# Editing a nanobody against a DUF3850 protein from Serratia

Target, a DUF3850 domain-containing protein from Serratia (possibly one domain of it): MVKKHHLKIHPEHLAAVNCGAKRAEFRINDRDFAVGDLLSLNGYTKFGHLEGFTGEHIWVRITHITDLAEWAPGYVMLSIERGPFKC

Starting nanobody, numbered sequentially along the chain: EVQLVESGGGLVQAGGSLRLSCAASGRTFSIAMMGWFRQAPGKERTFVARIIWRKGTTYYADSVKGRFTISRDNAKNTVYLQMNSLKPEDTAIYYCAAAESGSYPGDYDYWGQGTQVTVSS

The two are predicted to dock like this:
């Protein structure tokens, strides 16, 4: 079964994913990410006068996973694609 | 909400050892990663070590590799920093920090109050 992962993302990075400029996610490997899984990238501001969810989100699919153990242990790089999904 | 409380700081001679503890309480099952930072007088707070809670994967700043060990006790929701071969340069306030599952990298959601470590020559 394809897993769905809900992740926070800063608004500027969400905008980059939405416009196609950002096609990878650098993430804590704290769960069982797998190729084919879906990520809900939920806009979240940590700075400024409002901390919280912006109400914006985008769904992406993991297309490849790069282990970063030698450079950033505990993190992975997730290659992603926006919907509609074509596999 | 998660609260973090550090303990174990103090004064120690160079070459000595200390063990810092950080007890997490509250909604602790949402924690994905915990770590230690330190801030020397007049300096920016810098990364020391981190541990991925569920997988146990560790990472250390170059300045502490081989001397410091981060570990965890799942039953007590506590992380430890074993500091060996201490140097005067290790003198700082040590902060415990935690990131929730799904948080963006570099974002730590909870911070402790800090514990002073002083290493005399």
């Amino acid at each position: 079964m394809v897993k769905k992962h809900h992740l926070k993302i800063h608004p500027e990075h969400l905008a980059a994913v939405n416009c196609g400029a950002k096609r990878a996610e650098f993430r804590i490997n704290d769960r069982d990410f797998a190729v084919g899984d879906l990520l809900s990238l939920n806009g979240y501001t940590k700075f400024g006068h409002l901390e919280g969810f912006t109400g914006e989100h985008i769904w992406v699919r993991i297309t490849h996973i790069t282990d970063l153990a030698e450079w950033a242990p505990g993190y992975v790089m997730l290659s992603i694609e926006r919907g509609p999904f074509k596999c | 909400e998660v609260q973090l409380v550090e303990s174990g700081g103090g004064l120690v001679q160079a070459g000595g050892s200390l063990r810092l503890s950080c007890a997490a309480s509250g909604r602790t099952f949402s924690i994905a990663m915990m770590g230690w930072f330190r801030q020397a007088p007049g300096k920016e707070r810098t990364f020391v070590a981190r541990i991925i809670w569920r997988k146990g994967t560790t990472y250390y700043a170059d300045s502490v590799k081989g001397r410091f060990t981060i570990s965890r006790d799942n039953a007590k929701n506590t992380v430890y920093l074993q500091m060996n071969s201490l140097k005067p340069e290790d003198t700082a306030i040590y902060y415990c920090a935690a990131a929730e599952s799904g948080s963006y990298p570099g974002d730590y959601d909870y911070w402790g109050q800090g514990t002073q470590v002083t290493v005399s020559s």

All structures and effects on binding here are computational predictions, not measurements.

1. A32L, in CDR1, is predicted to bind worse than the parent, the best design so far, which here is the starting nanobody. The original alanine packs against target D30. With leucine the complex cannot be modelled with confidence, so the cause is unclear, and the edit is set aside.

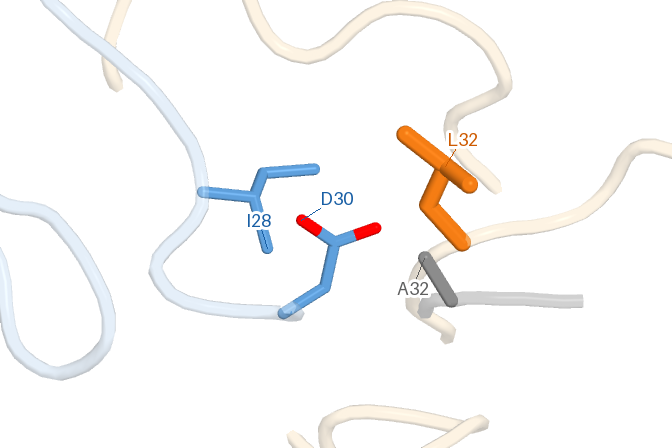
A32L beside target I28 and D30, with the old side chain in gray, the new one in orange and target residues in blue. These views use one predicted model apiece and draw its polar contacts as dashes; the discussion ignores those that don't recur across predictions.

2. The A32S and S103G variant is dropped, with weaker predicted binding. Serine at 32 rests against target D30 as alanine does. In CDR3, S103 only grazes target K8, R27 and I28, while glycine makes a backbone hydrogen bond to R27. Glycine's flexibility might offset that bond, but either edit could be responsible.

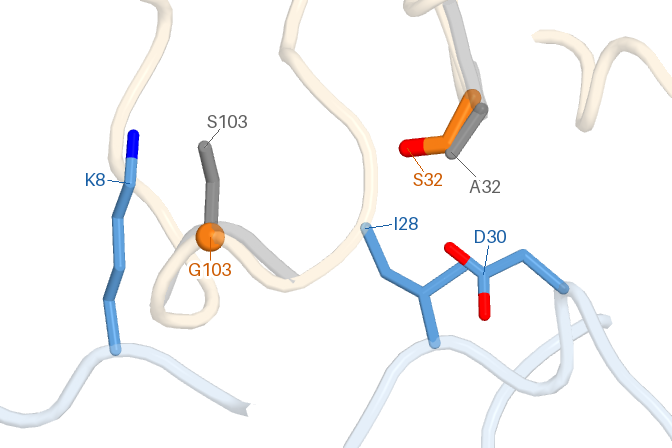
S103G and A32S with target K8, I28 and D30.

3. Under S103V, the interface is expected to become weaker. The serine has little contact to lose, yet valine leaves no reliable model of the complex. A side chain that branches close to the backbone may suit this part of the loop poorly.

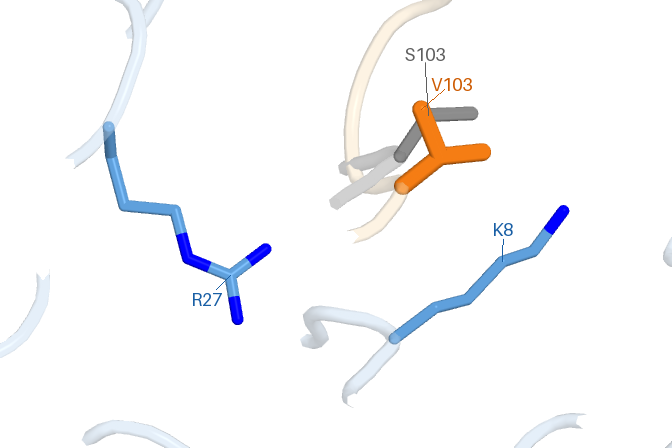
S103V near target K8 and R27.

4. Against the parent, I52F with Y108V is predicted to be far worse. I52, in CDR2, packs on target G74, and Y108, in CDR3, just brushes target K46. The variant has no dependable placement. A rigid ring may fit badly against the glycine, although the loss of the tyrosine could matter as much.

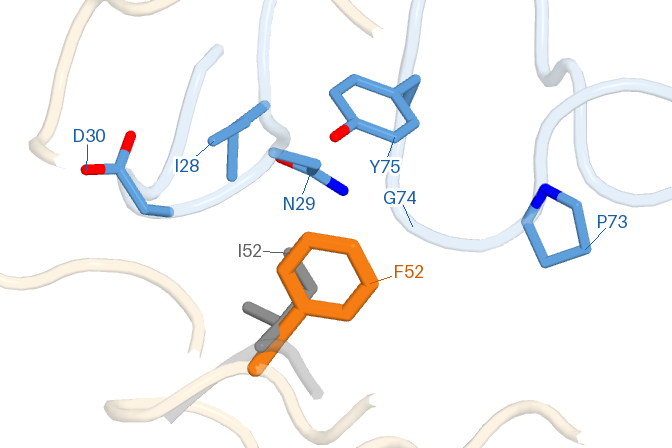
I52F among target I28, N29, D30, P73, G74 and Y75.

5. The A32L and K55W variant is kept as the new parent, with stronger predicted binding. L32 reaches target I28 as well as D30, giving a hydrophobic side chain a hydrophobic partner. In CDR2, K55 packs on and hydrogen-bonds to target N29, whereas tryptophan bonds to the N29 backbone and lies against G74.

Neighbouring contacts shift too. Binder R54 engages target N29 and D30, and binder I52 meets target Y75, while binder R50, T57 and P105 lose their packing on Y75, G74 and F26, respectively. Since A32L alone fares worse, K55W makes the difference in this background, perhaps by reseating CDR2.

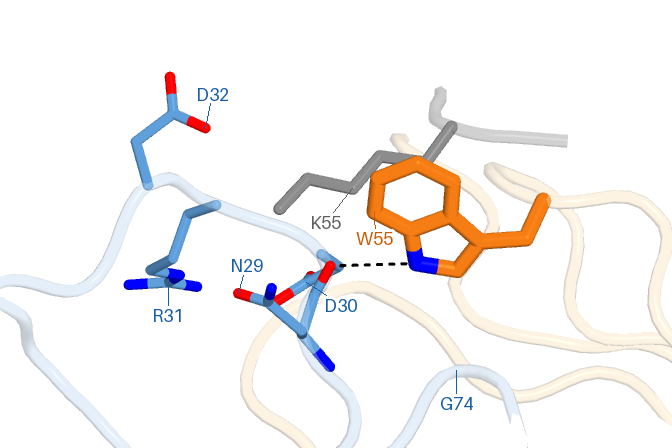
K55W with target N29, D30, R31, D32 and G74.

6. Under R54G and D109Y, the modelled interface becomes far weaker. Binder R54 bonds to the backbone of target N29, packs on D30 and forms a salt bridge with D32. Binder D109, in CDR3, pairs with target K46, though it lies near the like-charged E51. The variant gives no trustworthy pose, plausibly because both charge pairs are removed.

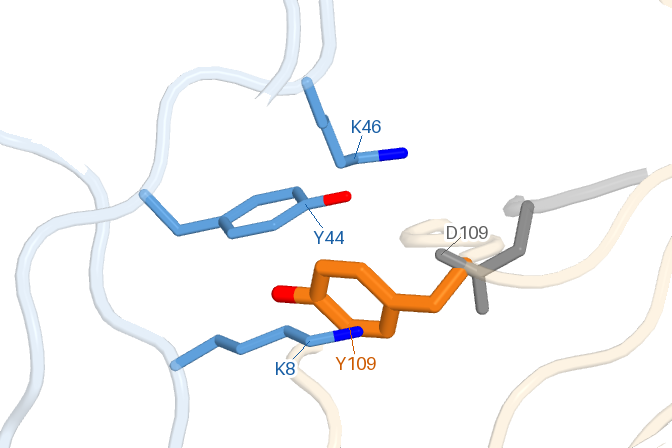
D109Y near target K8, Y44 and K46.

7. Compared with the parent, S103Y with P105V is far worse in prediction. Binder S103 lightly touches target K8 and R27, and binder P105 packs on R27. No convincing complex emerges. Tyrosine adds bulk and valine removes proline's backbone constraint, so either might distort CDR3.

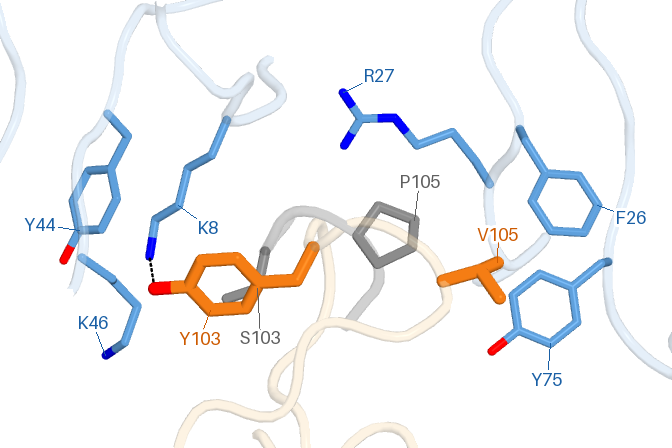
S103Y and P105V with target K8, F26, R27, K46 and Y75.

8. The L32N and D109E variant is discarded, as its predicted binding is far weaker. Asparagine puts a polar amide where leucine covers target I28 and D30. Glutamate keeps the charge that pairs with target K46 but carries it farther out. With no reliable pose, the two effects cannot be separated.

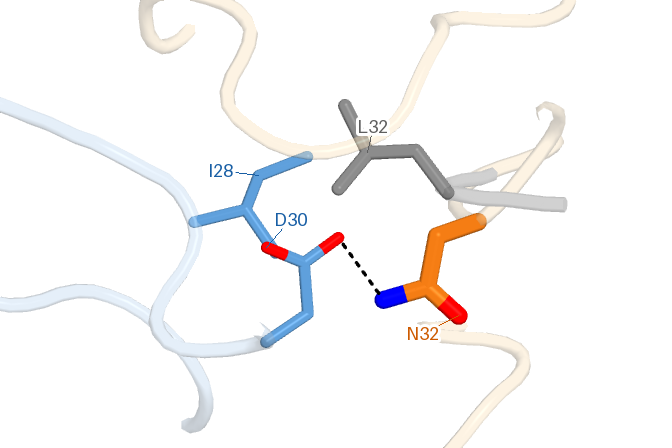
L32N beside target I28 and D30.

9. Under D107E, the interface is predicted to weaken greatly. This CDR3 aspartate hydrogen-bonds to target H10 and packs against H10 and K46. Glutamate adds only a methylene, yet the complex can no longer be placed with confidence. The site appears to depend on side-chain length, since keeping the charge is not enough.

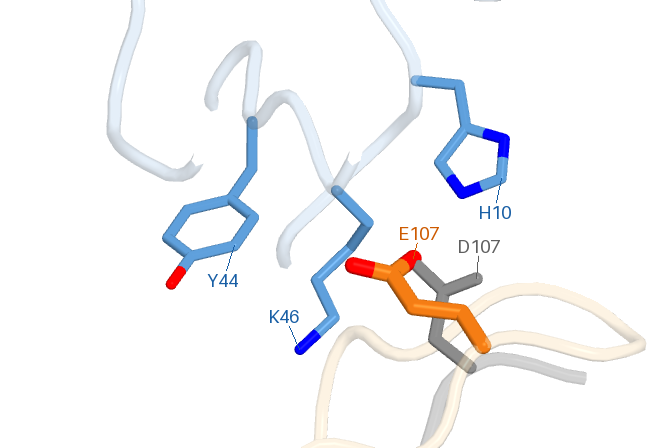
D107E laid onto the parent's pose, with target H10, Y44 and K46.

10. Relative to the parent, W55H with G102S is predicted to be about equivalent, and the parent stays. Histidine, also a ring with an NH donor, preserves the bond to the target N29 backbone and the packing on G74. Serine at 102, in CDR3, retains glycine's backbone-to-backbone bond with target K8.

Elsewhere, binder R54 moves its bond from the backbone of target N29 to that of D30. Binder S101 loses a bond to D30 and gains one to R31 through its backbone, and binder E100 loses its salt bridge with K8. These changes may roughly balance.

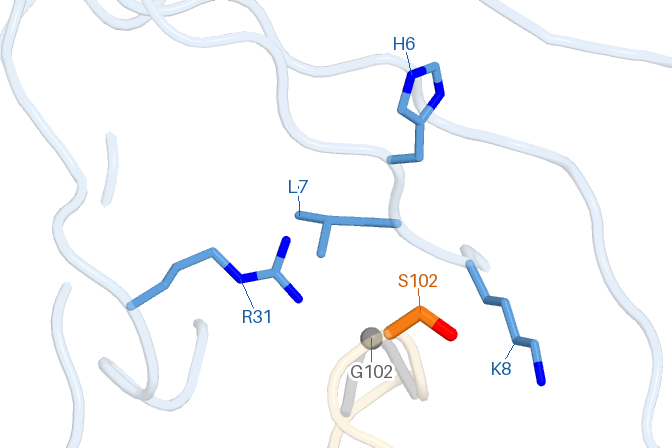
G102S with target H6, L7, K8 and R31.

11. The R54H and D107Q variant is dropped, with much poorer predicted binding and no credible pose. Histidine lacks the reach and steady charge that arginine offers target D32. Glutamine lengthens and neutralizes the side chain facing target H10 and K46. Lengthening alone is costly in round 9, so R54H need not be the cause.

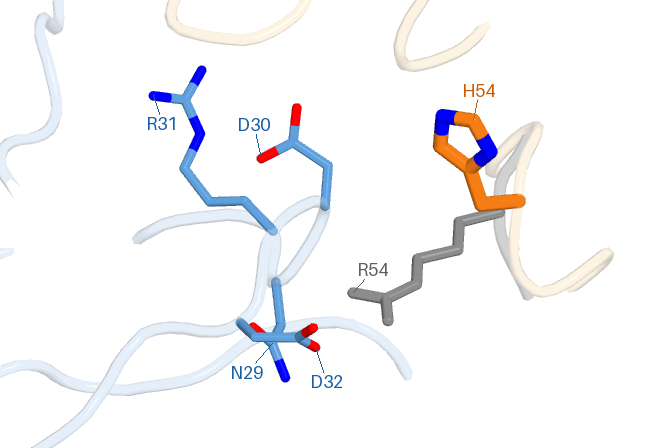
R54H laid onto the parent's pose, with target N29, D30, R31 and D32.

12. Under R54L and Y104V, the computed interface becomes far weaker, and its geometry is uncertain. Leucine cannot reproduce arginine's salt bridge to target D32. Y104, in CDR3, lies against target I9, H10, H13 and R27 and hydrogen-bonds to H13. Valine is probably too small to cover that patch, though the edits share the blame.

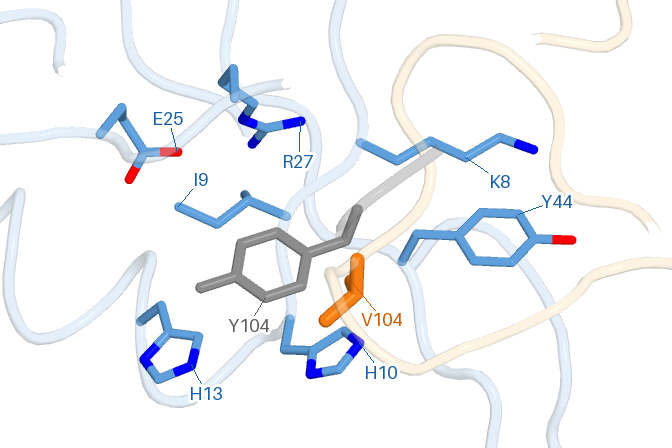
Y104V laid onto the parent's pose, with target I9, H10, H13 and R27.

13. Against the parent, R50F with Y108F is predicted to be better, and both edits are carried forward. In CDR2, position 50 only skims target Y75, whether as arginine or phenylalanine. Position 108 keeps a backbone hydrogen bond to target K46, which needs no tyrosine hydroxyl. Binder D109 is no longer close to target E51, which may ease repulsion, but the contacts otherwise explain little and neither edit can be singled out.

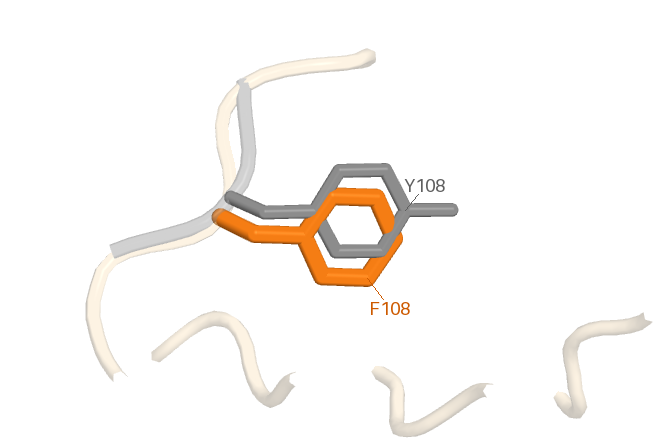
Y108F, with no target residue close enough to be drawn.

14. The M33E variant becomes the parent, as it is predicted to bind better. This CDR1 position packs on target I28 both before and after. Glutamate's methylenes can plausibly stand in for part of methionine, but no new salt bridge or hydrogen bond to the target appears, so the contacts leave the gain unexplained.

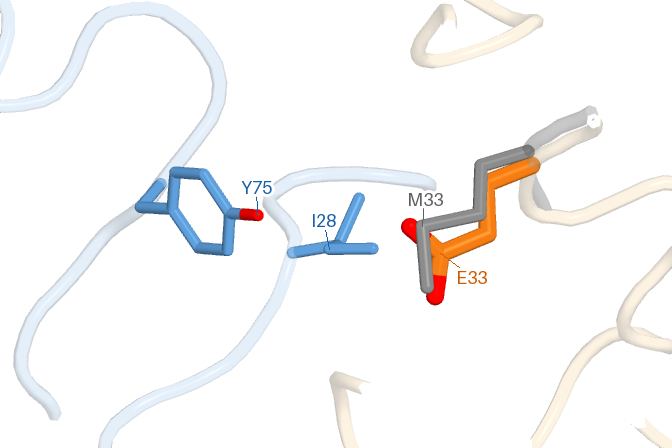
M33E near target I28 and Y75.

15. Under Y104L, the interface is expected to become far weaker. Leucine still touches target H10 and R27 but loses the packing on I9 and H13 and the hydrogen bond to H13. Binder R54 also loses its bond to the target N29 backbone, and binder D107 its packing on H10. Hydrophobicity alone seems unable to replace tyrosine's broad ring and polar tip.

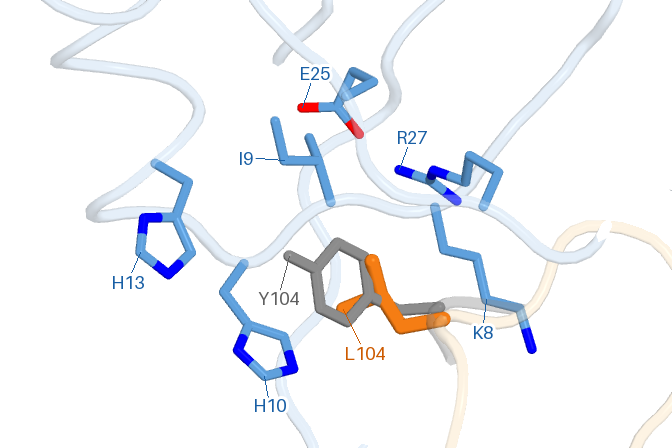
Y104L with target I9, H10, H13 and R27.

16. Compared with the parent, D109L is far worse in prediction. In this parent the aspartate forms its salt bridge with target K8 instead of K46. Leucine has a similar shape without the charge and yields no reliable complex, which suggests that the carboxylate matters beside these lysines.

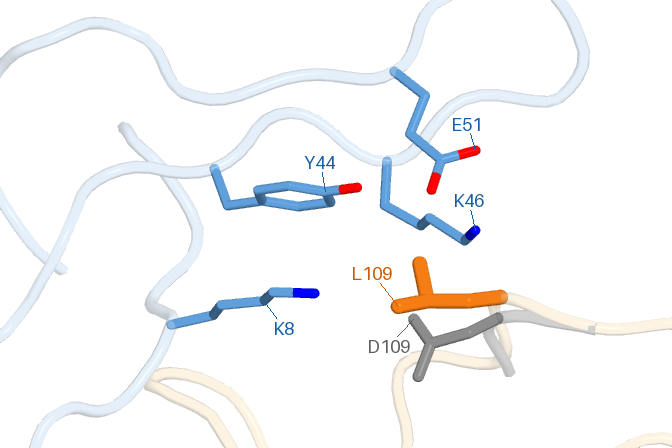
D109L laid onto the parent's pose, with target K8, Y44, K46 and E51.

17. The L32V and Y59N variant is set aside, with far weaker predicted binding. Valine touches target D30 but no longer reaches I28. Y59, in CDR2, bonds to the backbone of target P73 and packs on Y75, whereas asparagine makes no lasting contact. Binder I52 also leaves I28, though binder W55 regains packing on G74. Both shorter side chains probably leave target surface uncovered.

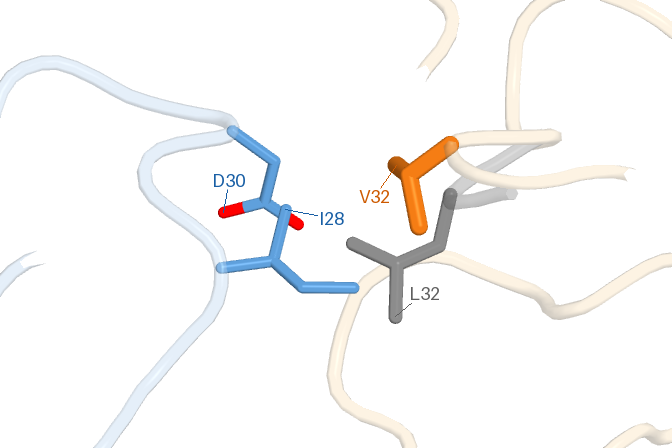
L32V beside target I28 and D30.

18. Under L32I and Y59W, the modelled interface weakens greatly, and the parent stands. Isoleucine keeps the contacts with target I28 and D30. Tryptophan spreads over target A72, P73 and Y75 but lacks tyrosine's bond to the P73 backbone. Binder I52 again loses I28, while binder E100 gains a salt bridge with target K8. The added contacts evidently do not compensate, and either edit may be at fault.

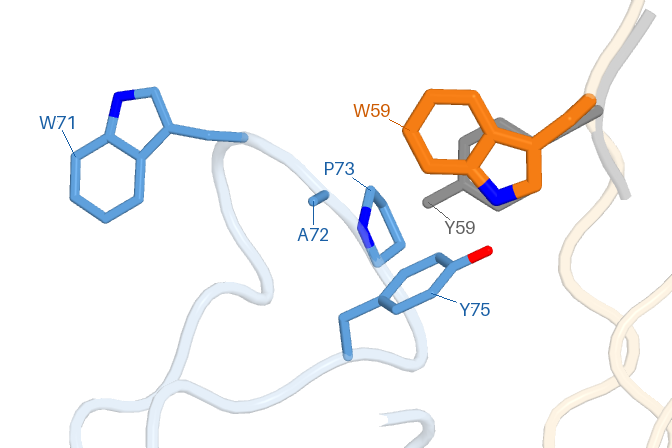
Y59W with target W71, A72, P73 and Y75.

The best design is the parent from round 14, carrying A32L, M33E, R50F, K55W and Y108F. It is predicted to bind far better than the starting nanobody, and its interface is modelled with confidence.

Final sequence: EVQLVESGGGLVQAGGSLRLSCAASGRTFSILEMGWFRQAPGKERTFVAFIIWRWGTTYYADSVKGRFTISRDNAKNTVYLQMNSLKPEDTAIYYCAAAESGSYPGDFDYWGQGTQVTVSS

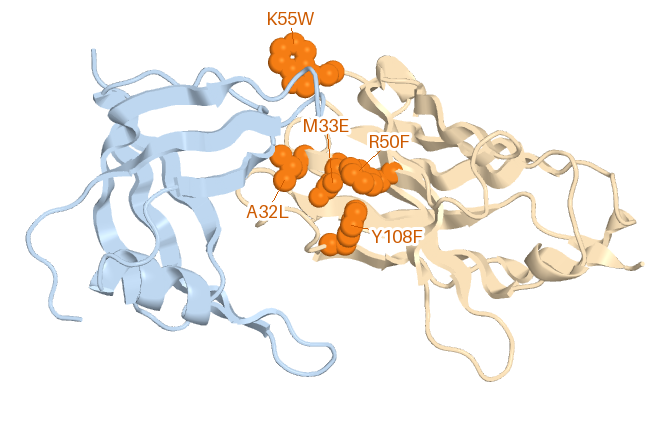
The final complex, with the target in pale blue, the binder in pale orange and the side chains that differ from the start as orange spheres.

The clearest preferences in the predictions lie in CDR3, where single edits isolate them. They favor tyrosine at 104 against target I9, H10, H13 and R27, a short aspartate at 107 beside target H10 and K46, and aspartate at 109 near target K8 and K46. Binder S101, G102 and P105 support these through target D30, R31, K8 and R27, and serine fares best of the residues tried at 103.

Around target I28, the predictions favor glutamate over methionine at 33, and leucine at 32 when it accompanies tryptophan at 55, whose ring donates a hydrogen bond to the target N29 backbone. Phenylalanines at 50 and 108 are favored as a pair. On evidence from combined edits only, the models also prefer arginine at 54 facing target D32, isoleucine at 52 over target I28, G74 and Y75, and tyrosine at 59 reaching the target P73 backbone.

The predictions argue against a smaller aliphatic residue at 104, a longer side chain at 107, loss of the charge at 109 and added bulk at 103. On this surface, the reach and shape of a side chain appear to count as much as its chemical class.